The target is a phosphopantetheine-binding protein from Nocardia.

Target sequence: MAGIHEQLTALFVEDLRIERSRITPQTHLVADLGFDSLAFKITLSSIEARFAVKPPEQAAMECTTFDELALLVEECVRAQGVDRSVEPDAG

Starting antibody Fv, numbered sequentially along each chain: VH: EVQLVESGGGVVQPGRSLRLSCAASEFTFSDHSMHWVRQAPGKGLEWVALIKSFAGLKYYADSVKGRFTISRDNSKNTLYLQMNSLRAEDTAVYYCARFGYGNSPSYRGMDVWGQGTTVTVSS VL: EIVMTQSPAFMSATPGDKVNISCKASQDKRSFRNWYQQKPGEAAIFIIQEITKLQPGISPRFSGSGYGTDFTLTINNIESEDAAYYFCLQSSPSSRTFGGGTKVEIK

Folding the sequences together gives this model.
Amino acid sequence: MAGIHEQLTALFVEDLRIERSRITPQTHLVADLGFDSLAFKITLSSIEARFAVKPPEQAAMECTTFDELALLVEECVRAQGVDRSVEPDAG
Amino acid sequence: EVQLVESGGGVVQPGRSLRLSCAASEFTFSDHSMHWVRQAPGKGLEWVALIKSFAGLKYYADSVKGRFTISRDNSKNTLYLQMNSLRAEDTAVYYCARFGYGNSPSYRGMDVWGQGTTVTVSS
Amino acid sequence: EIVMTQSPAFMSATPGDKVNISCKASQDKRSFRNWYQQKPGEAAIFIIQEITKLQPGISPRFSGSGYGTDFTLTINNIESEDAAYYFCLQSSPSSRTFGGGTKVEIK
Repeated sequence: MAGIHEQLTALFVEDLRIERSRITPQTHLVADLGFDSLAFKITLSSIEARFAVKPPEQAAMECTTFDELALLVEECVRAQGVDRSVEPDAG
Repeated sequence: EVQLVESGGGVVQPGRSLRLSCAASEFTFSDHSMHWVRQAPGKGLEWVALIKSFAGLKYYADSVKGRFTISRDNSKNTLYLQMNSLRAEDTAVYYCARFGYGNSPSYRGMDVWGQGTTVTVSS
Repeated sequence: EIVMTQSPAFMSATPGDKVNISCKASQDKRSFRNWYQQKPGEAAIFIIQEITKLQPGISPRFSGSGYGTDFTLTINNIESEDAAYYFCLQSSPSSRTFGGGTKVEIK
């Protein structure tokens, strides 16, 4: 099963049409890939479609590297797995 | 309106510790990266630390790494700076700042600053 | 890791002047470059983001430009209320670096 980093790489290649060779954990979203506000919005829409999560726009916009964006998505996926209707009791 | 209020400054001797707080209001605190910036008397601005809104990501200036710890409590809308092993050169006004997006991603900067709290480290 | 060279450190201007403040970064690897204004005894105010984008509520007399490692703040038709310290900022993934500052005085 592909991890979040691999799935997000596929999203970048397939949905954003970014060459795979330009994508590393240290790739800067703005400085290396030229992300602007539209690119972030398109990326968030693609993330929602592929991962069934909706990262806060503010958190996504503060990501500087590919790795940071992947960590945000991973955290959102993990948080969704803890559905409020099935929250464990403390104790 | 969006507000940030720092507290916890004071006069302390070198080698002692101090904990600063920054109370945030009128925005969704848990969605924002938060920063500490300091300004020594008569000097320019020096970035100190940031904490992202996710993944526990924290970053520090080299001048404070290993001595200062940034943290946040999203349930209390509060940012913290634990300052250990204080030195005379840590004397400054300490500002907390929100990394702001407003209603637009074009607002990539420290868009809201507090009024600051003063830390004086002297014998 | 990133060195920011801001110049001049000080300038004196007459109302109506056009003023330029320069910043040079040691590296071009960044997410954003910003400008801040700080009046004595006050917190800084965010005036320009991403080199050129003026923040809401900031006078259109302020503008920014730049490319590569160099970026410039321009104040057109300077007014007495513009007397302040000005700081550039460049981000990196793990840090933020301010320039040394420029004190602008109005005669």

All structures and outcomes here are computed predictions, not experimental measurements.

## VH D31Q/VL S94D

The first mutant, VH D31Q/VL S94D, is predicted to bind more tightly and becomes the incumbent, the design that further changes build on. CDR-H1 loses a negative charge and CDR-L3 gains one. Neither position holds a steady target contact before or after, so contacts don't explain the gain.

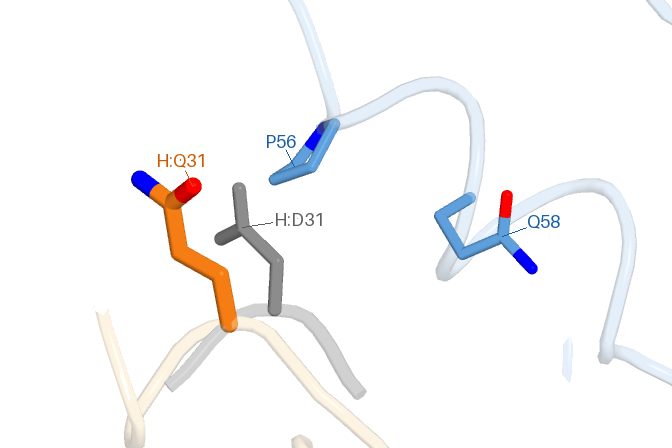
VH D31Q, with the old side chain in gray, the new one in orange, and target Pro56 and Gln58 in blue. The close-ups each come from a single predicted structure, whose polar contacts are dashed; a bond that most other predictions lack is treated as absent in the text.

## VH Y59W/G100L

VH Y59W/G100L is predicted to boost binding and is carried forward. VH Trp59 gives up tyrosine's hydrogen bond to target Glu68, while VH Leu100, like the glycine, only grazes target Gln58.

The benefit may come from a shift in pose. VH Gln31 and His32 now rest against target Pro56 and Gln58, respectively. Target Glu62 loses its contact with VH Phe99 but gains a hydrogen bond to the VH Ser53 backbone.

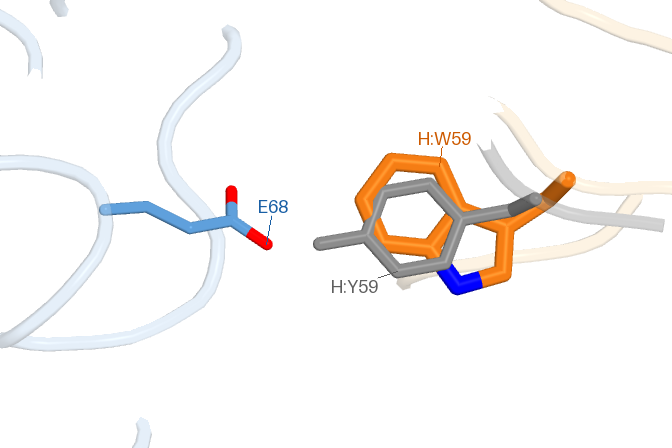
VH Y59W beside target Glu68.

## VH W59Y/Y101R

With VH W59Y/Y101R, predicted affinity is lower, so the incumbent stays. VH Tyr59 regains its bond to target Glu68. However, VH Tyr101 lies against target Met61 and Glu62 and bonds to Gln58 through its backbone, whereas arginine only leans on Gln58. Losing that aromatic packing, along with the VH Gln31 and His32 contacts, may outweigh the restored bond.

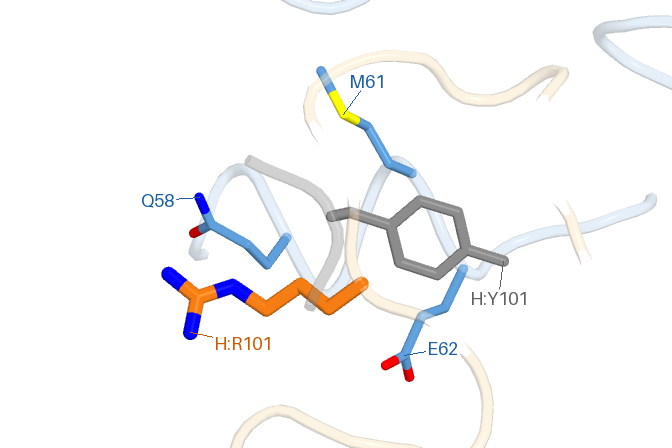
VH Y101R with target Gln58, Met61 and Glu62.

## VH S33D

The calculation strongly disfavors VH S33D and finds no reliable pose. In the incumbent, the VH Ser33 backbone hydrogen-bonds to target Glu62, so aspartate probably forces two negative charges together.

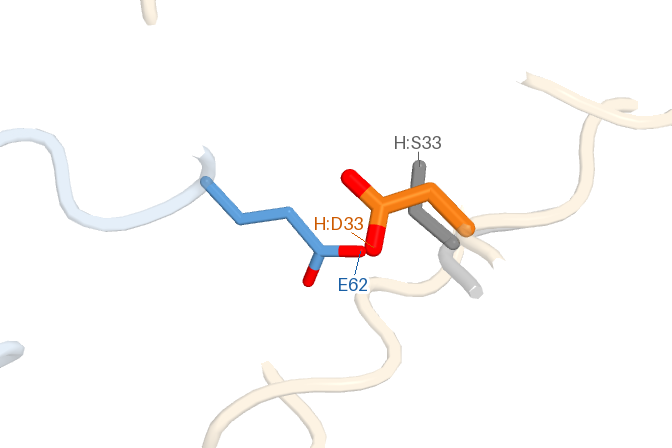
VH S33D overlaid on the incumbent's pose, with target Glu62.

## VH K52A/VL R30S

VH K52A/VL R30S is expected to be a much weaker binder and cannot be placed with confidence. Alanine cannot reproduce VH Lys52's salt bridge to target Glu68 or its hydrogen bond to the Glu62 backbone. That is a likely cause, though VL Arg30, which rests on target Ala31, is also gone.

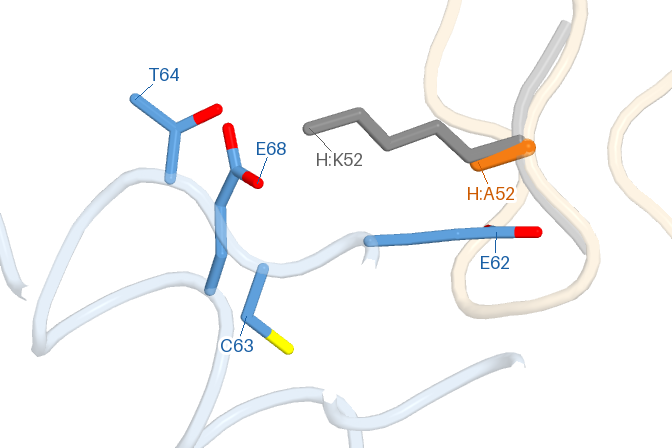
VH K52A overlaid on the incumbent's pose, with target Glu62, Cys63, Thr64 and Glu68.

## VH A55N

VH A55N is predicted to diminish binding sharply. VH Ala55 fits against target Leu71, its backbone bonded to Glu75. Asparagine bonds to target Glu68 instead, the pose shifts, and VH Phe54 trades target Cys63 and Glu68 for Glu75. The larger, polar side chain seems to unseat CDR-H2.

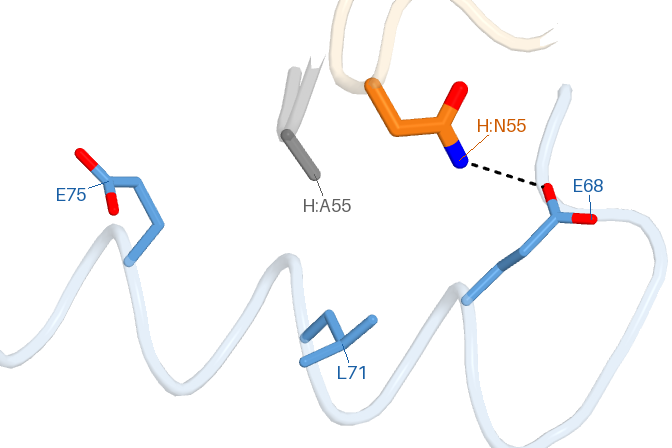
VH A55N with target Glu68, Leu71 and Glu75.

## VH K52L/Y101T

Predicted affinity is far lower for VH K52L/Y101T, and no convincing pose emerges. Leucine offers bulk but no charge to pair with target Glu68, while threonine lacks the ring that covers target Met61 and Glu62. Either loss could be responsible.

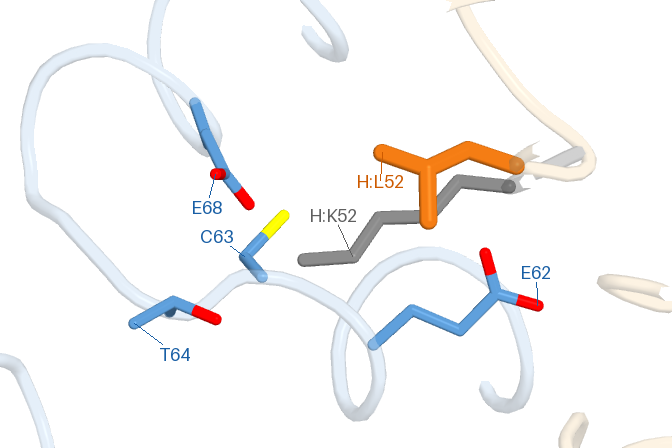
VH K52L overlaid on the incumbent's pose, with target Glu62, Cys63, Thr64 and Glu68.

## VL K29I/F32Y

VL K29I/F32Y is favored by the calculation and becomes the incumbent. VL Lys29 has already lost its starting salt bridge to target Asp32, and isoleucine makes no lasting contact either. VL Tyr32 brushes target Val30, which phenylalanine does not, while VL Arg30 leaves target Ala31. These small differences don't clearly explain the gain.

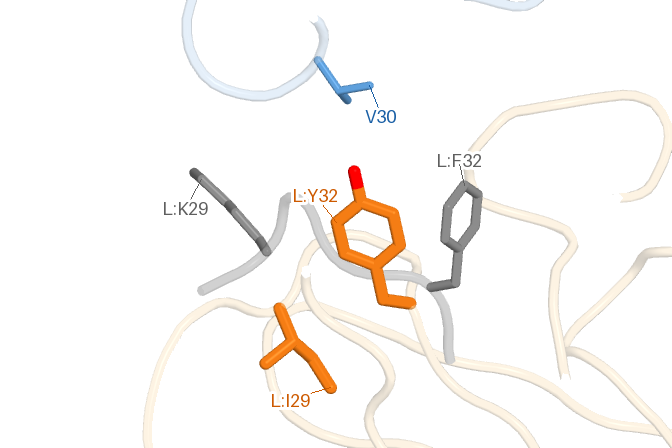
VL K29I/F32Y with target Val30.

## VH R108N

VH R108N is expected to be a stronger binder, and the change is kept. VH Arg108 lies against target Phe40 in the starting design but by now has no stable partner, and asparagine finds none. Any benefit from the shorter, neutral side chain is presumably indirect.

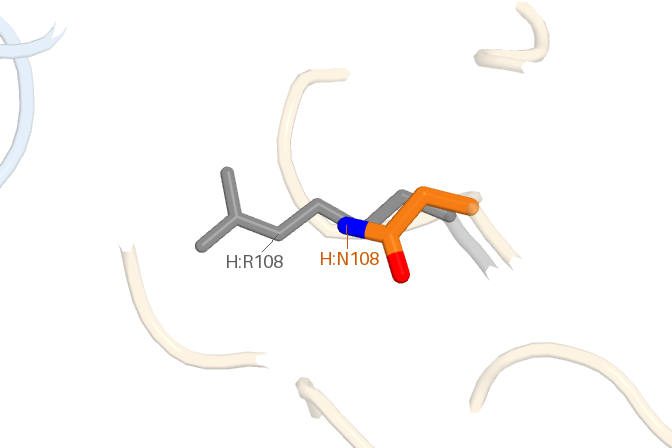
VH R108N, with no target residue near enough to draw.

## VL Y32F

The reversion VL Y32F is predicted to bind much more weakly. Removing just the hydroxyl ends the light touch on target Val30. This isolates tyrosine's value in the current design, although so faint a contact hardly accounts for so large an effect.

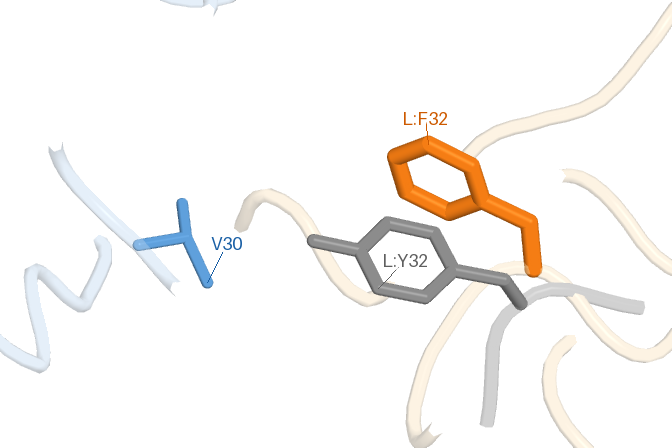
VL Y32F with target Val30.

## VH S53M/F54Y

VH S53M/F54Y is heavily disfavored, leaving no trustworthy pose. Methionine removes the VH Ser53 hydroxyl that bonds to target Glu62. VH Phe54 nestles among target Ala59, Cys63, Glu68, Leu71 and Leu72, a largely nonpolar patch where an added hydroxyl may fit poorly. The two effects can't be separated.

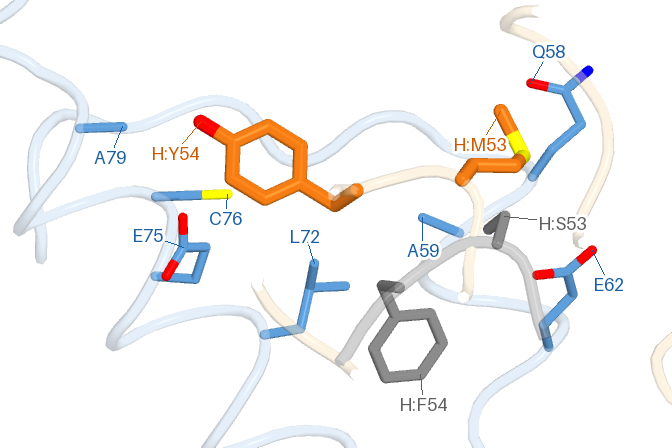
VH S53M/F54Y overlaid on the incumbent's pose, with target Gln58, Ala59, Glu62, Leu72, Glu75, Cys76 and Ala79.

## VH L100S/VL P93T

For VH L100S/VL P93T, predicted affinity is much lower. VH Ser100 still skims target Gln58, but threonine loses VL Pro93's packing against target Thr64. Elsewhere, VH Phe54 and Ala55 leave target Leu71, and VH Pro105 leaves target Val30. Proline's rigidity or leucine's bulk may help hold the loops in place.

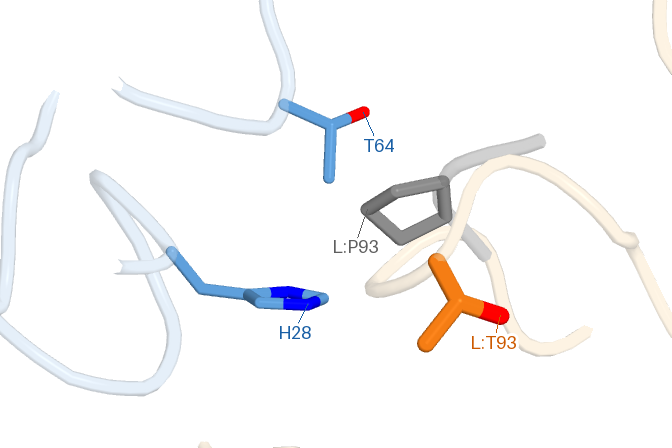
VL P93T with target His28 and Thr64.

## VH L57F/L100E

VH L57F/L100E is predicted to diminish binding greatly. Locally, both changes add something: VH Phe57 reaches target Leu71 as well as Glu68, and VH Glu100 hydrogen-bonds to target Gln58. But VH Phe54 and Ala55 lose target Leu71, and VH Asn103 loses its backbone bond to target Ser37. The new contacts may displace more useful ones.

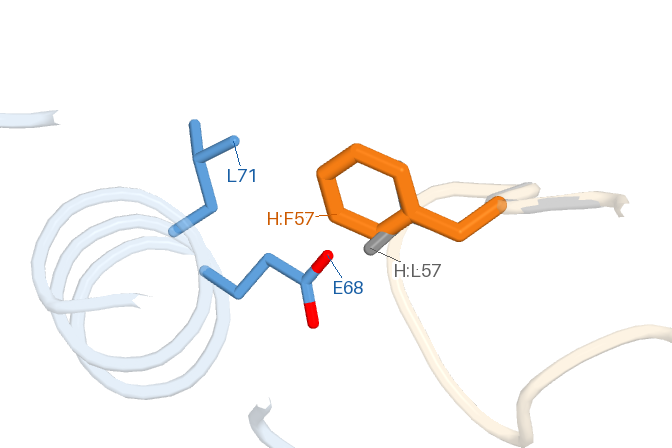
VH L57F with target Glu68 and Leu71.

## VH L57K/P105Y

VH L57K/P105Y is expected to be a far weaker binder. VH Pro105 tucks against target Val30, Asp36, Phe40 and Met61, whereas tyrosine, perhaps too large for the spot, keeps none of these contacts. VH Lys57 swaps leucine's packing on target Glu68 for glancing contacts with Glu68 and Leu71, forming no salt bridge.

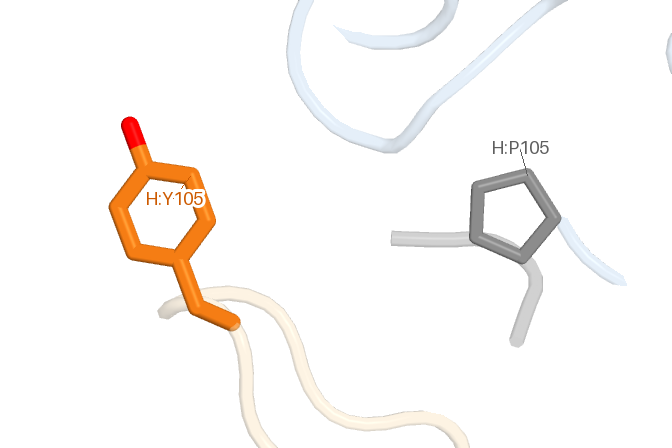
VH P105Y, with the incumbent overlaid on the new pose and no target residue near enough to draw.

## VH Q31E/P105L

The calculation strongly disfavors VH Q31E/P105L. VH Glu31 keeps glutamine's contact with target Pro56, but of proline's partners, VH Leu105 retains only target Val30. VL Asp94 also loses a hydrogen bond to target Thor64. This again suggests that proline's compact ring matters, though the added charge could contribute.

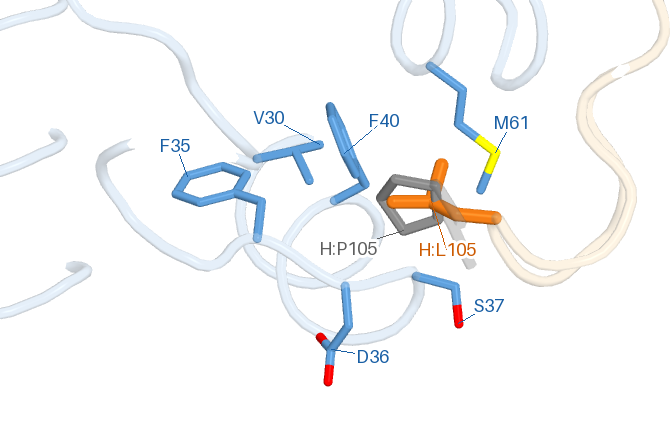
VH P105L with target Val30, Phe35, Asp36, Ser37, Phe40 and Met61.

## VH N103G/VL P93R

VH N103G/VL P93R is predicted to bind far more weakly. VH Gly103 preserves the backbone bond to target Ser37, while VL Arg93 abandons target Thor64 and merely grazes His28 and Ala31. VL Tyr32 settles onto target Val30, but VH Pro105 loses that partner and VH Ala55 loses target Leu71. Both changes could loosen their loops.

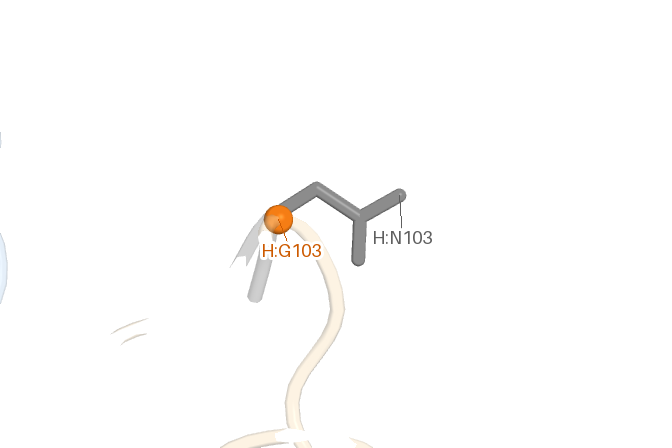
VH N103G, with no target residue near enough to draw.

## What this target wants

The best design combines VH D31Q/Y59W/G100L/R108N with VL K29I/F32Y/S94D. Its predicted affinity is far higher than the starting design's, and its interface is modelled with confidence.

Final sequence: VH: EVQLVESGGGVVQPGRSLRLSCAASEFTFSQHSMHWVRQAPGKGLEWVALIKSFAGLKWYADSVKGRFTISRDNSKNTLYLQMNSLRAEDTAVYYCARFLYGNSPSYNGMDVWGQGTTVTVSS VL: EIVMTQSPAFMSATPGDKVNISCKASQDIRSYRNWYQQKPGEAAIFIIQEITKLQPGISPRFSGSGYGTDFTLTINNIESEDAAYYFCLQSSPDSRTFGGGTKVEIK

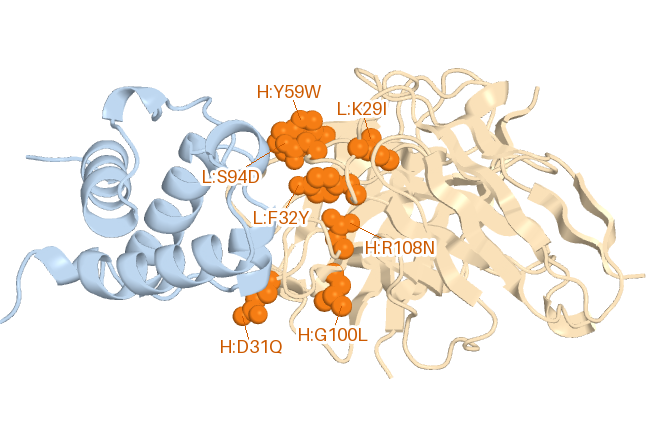
The final complex, with the target pale blue, the binder pale orange and the changed side chains as orange spheres.

The predictions favor a CDR-H2 that matches the target's mix of acidic and nonpolar surface. That means positive VH Lys52 for target Glu68, small polar VH Ser53 for target Glu62, and nonpolar VH Phe54 and compact Ala55 against target Leu71. Nearby in CDR-H1, small, neutral VH Ser33 also suits target Glu62.

In CDR-H3, they favor aromatic VH Tyr101 over target Met61 and Glu62, and VH Pro105 against target Val30, Phe40 and Met61. VL contributes Tyr32, with its hydroxyl, and rigid Pro93 beside target Thor64. Of these preferences, only VH Ser33, VH Ala55 and VL Tyr32 rest on single changes; the others are inferred from pairs.

The calculations argue against putting an acid at VH position 33, removing the VH Lys52 charge, enlarging VH residues 53 to 55, or replacing either interface proline. They also caution that a new hydrogen bond can be a poor trade when it costs existing packing.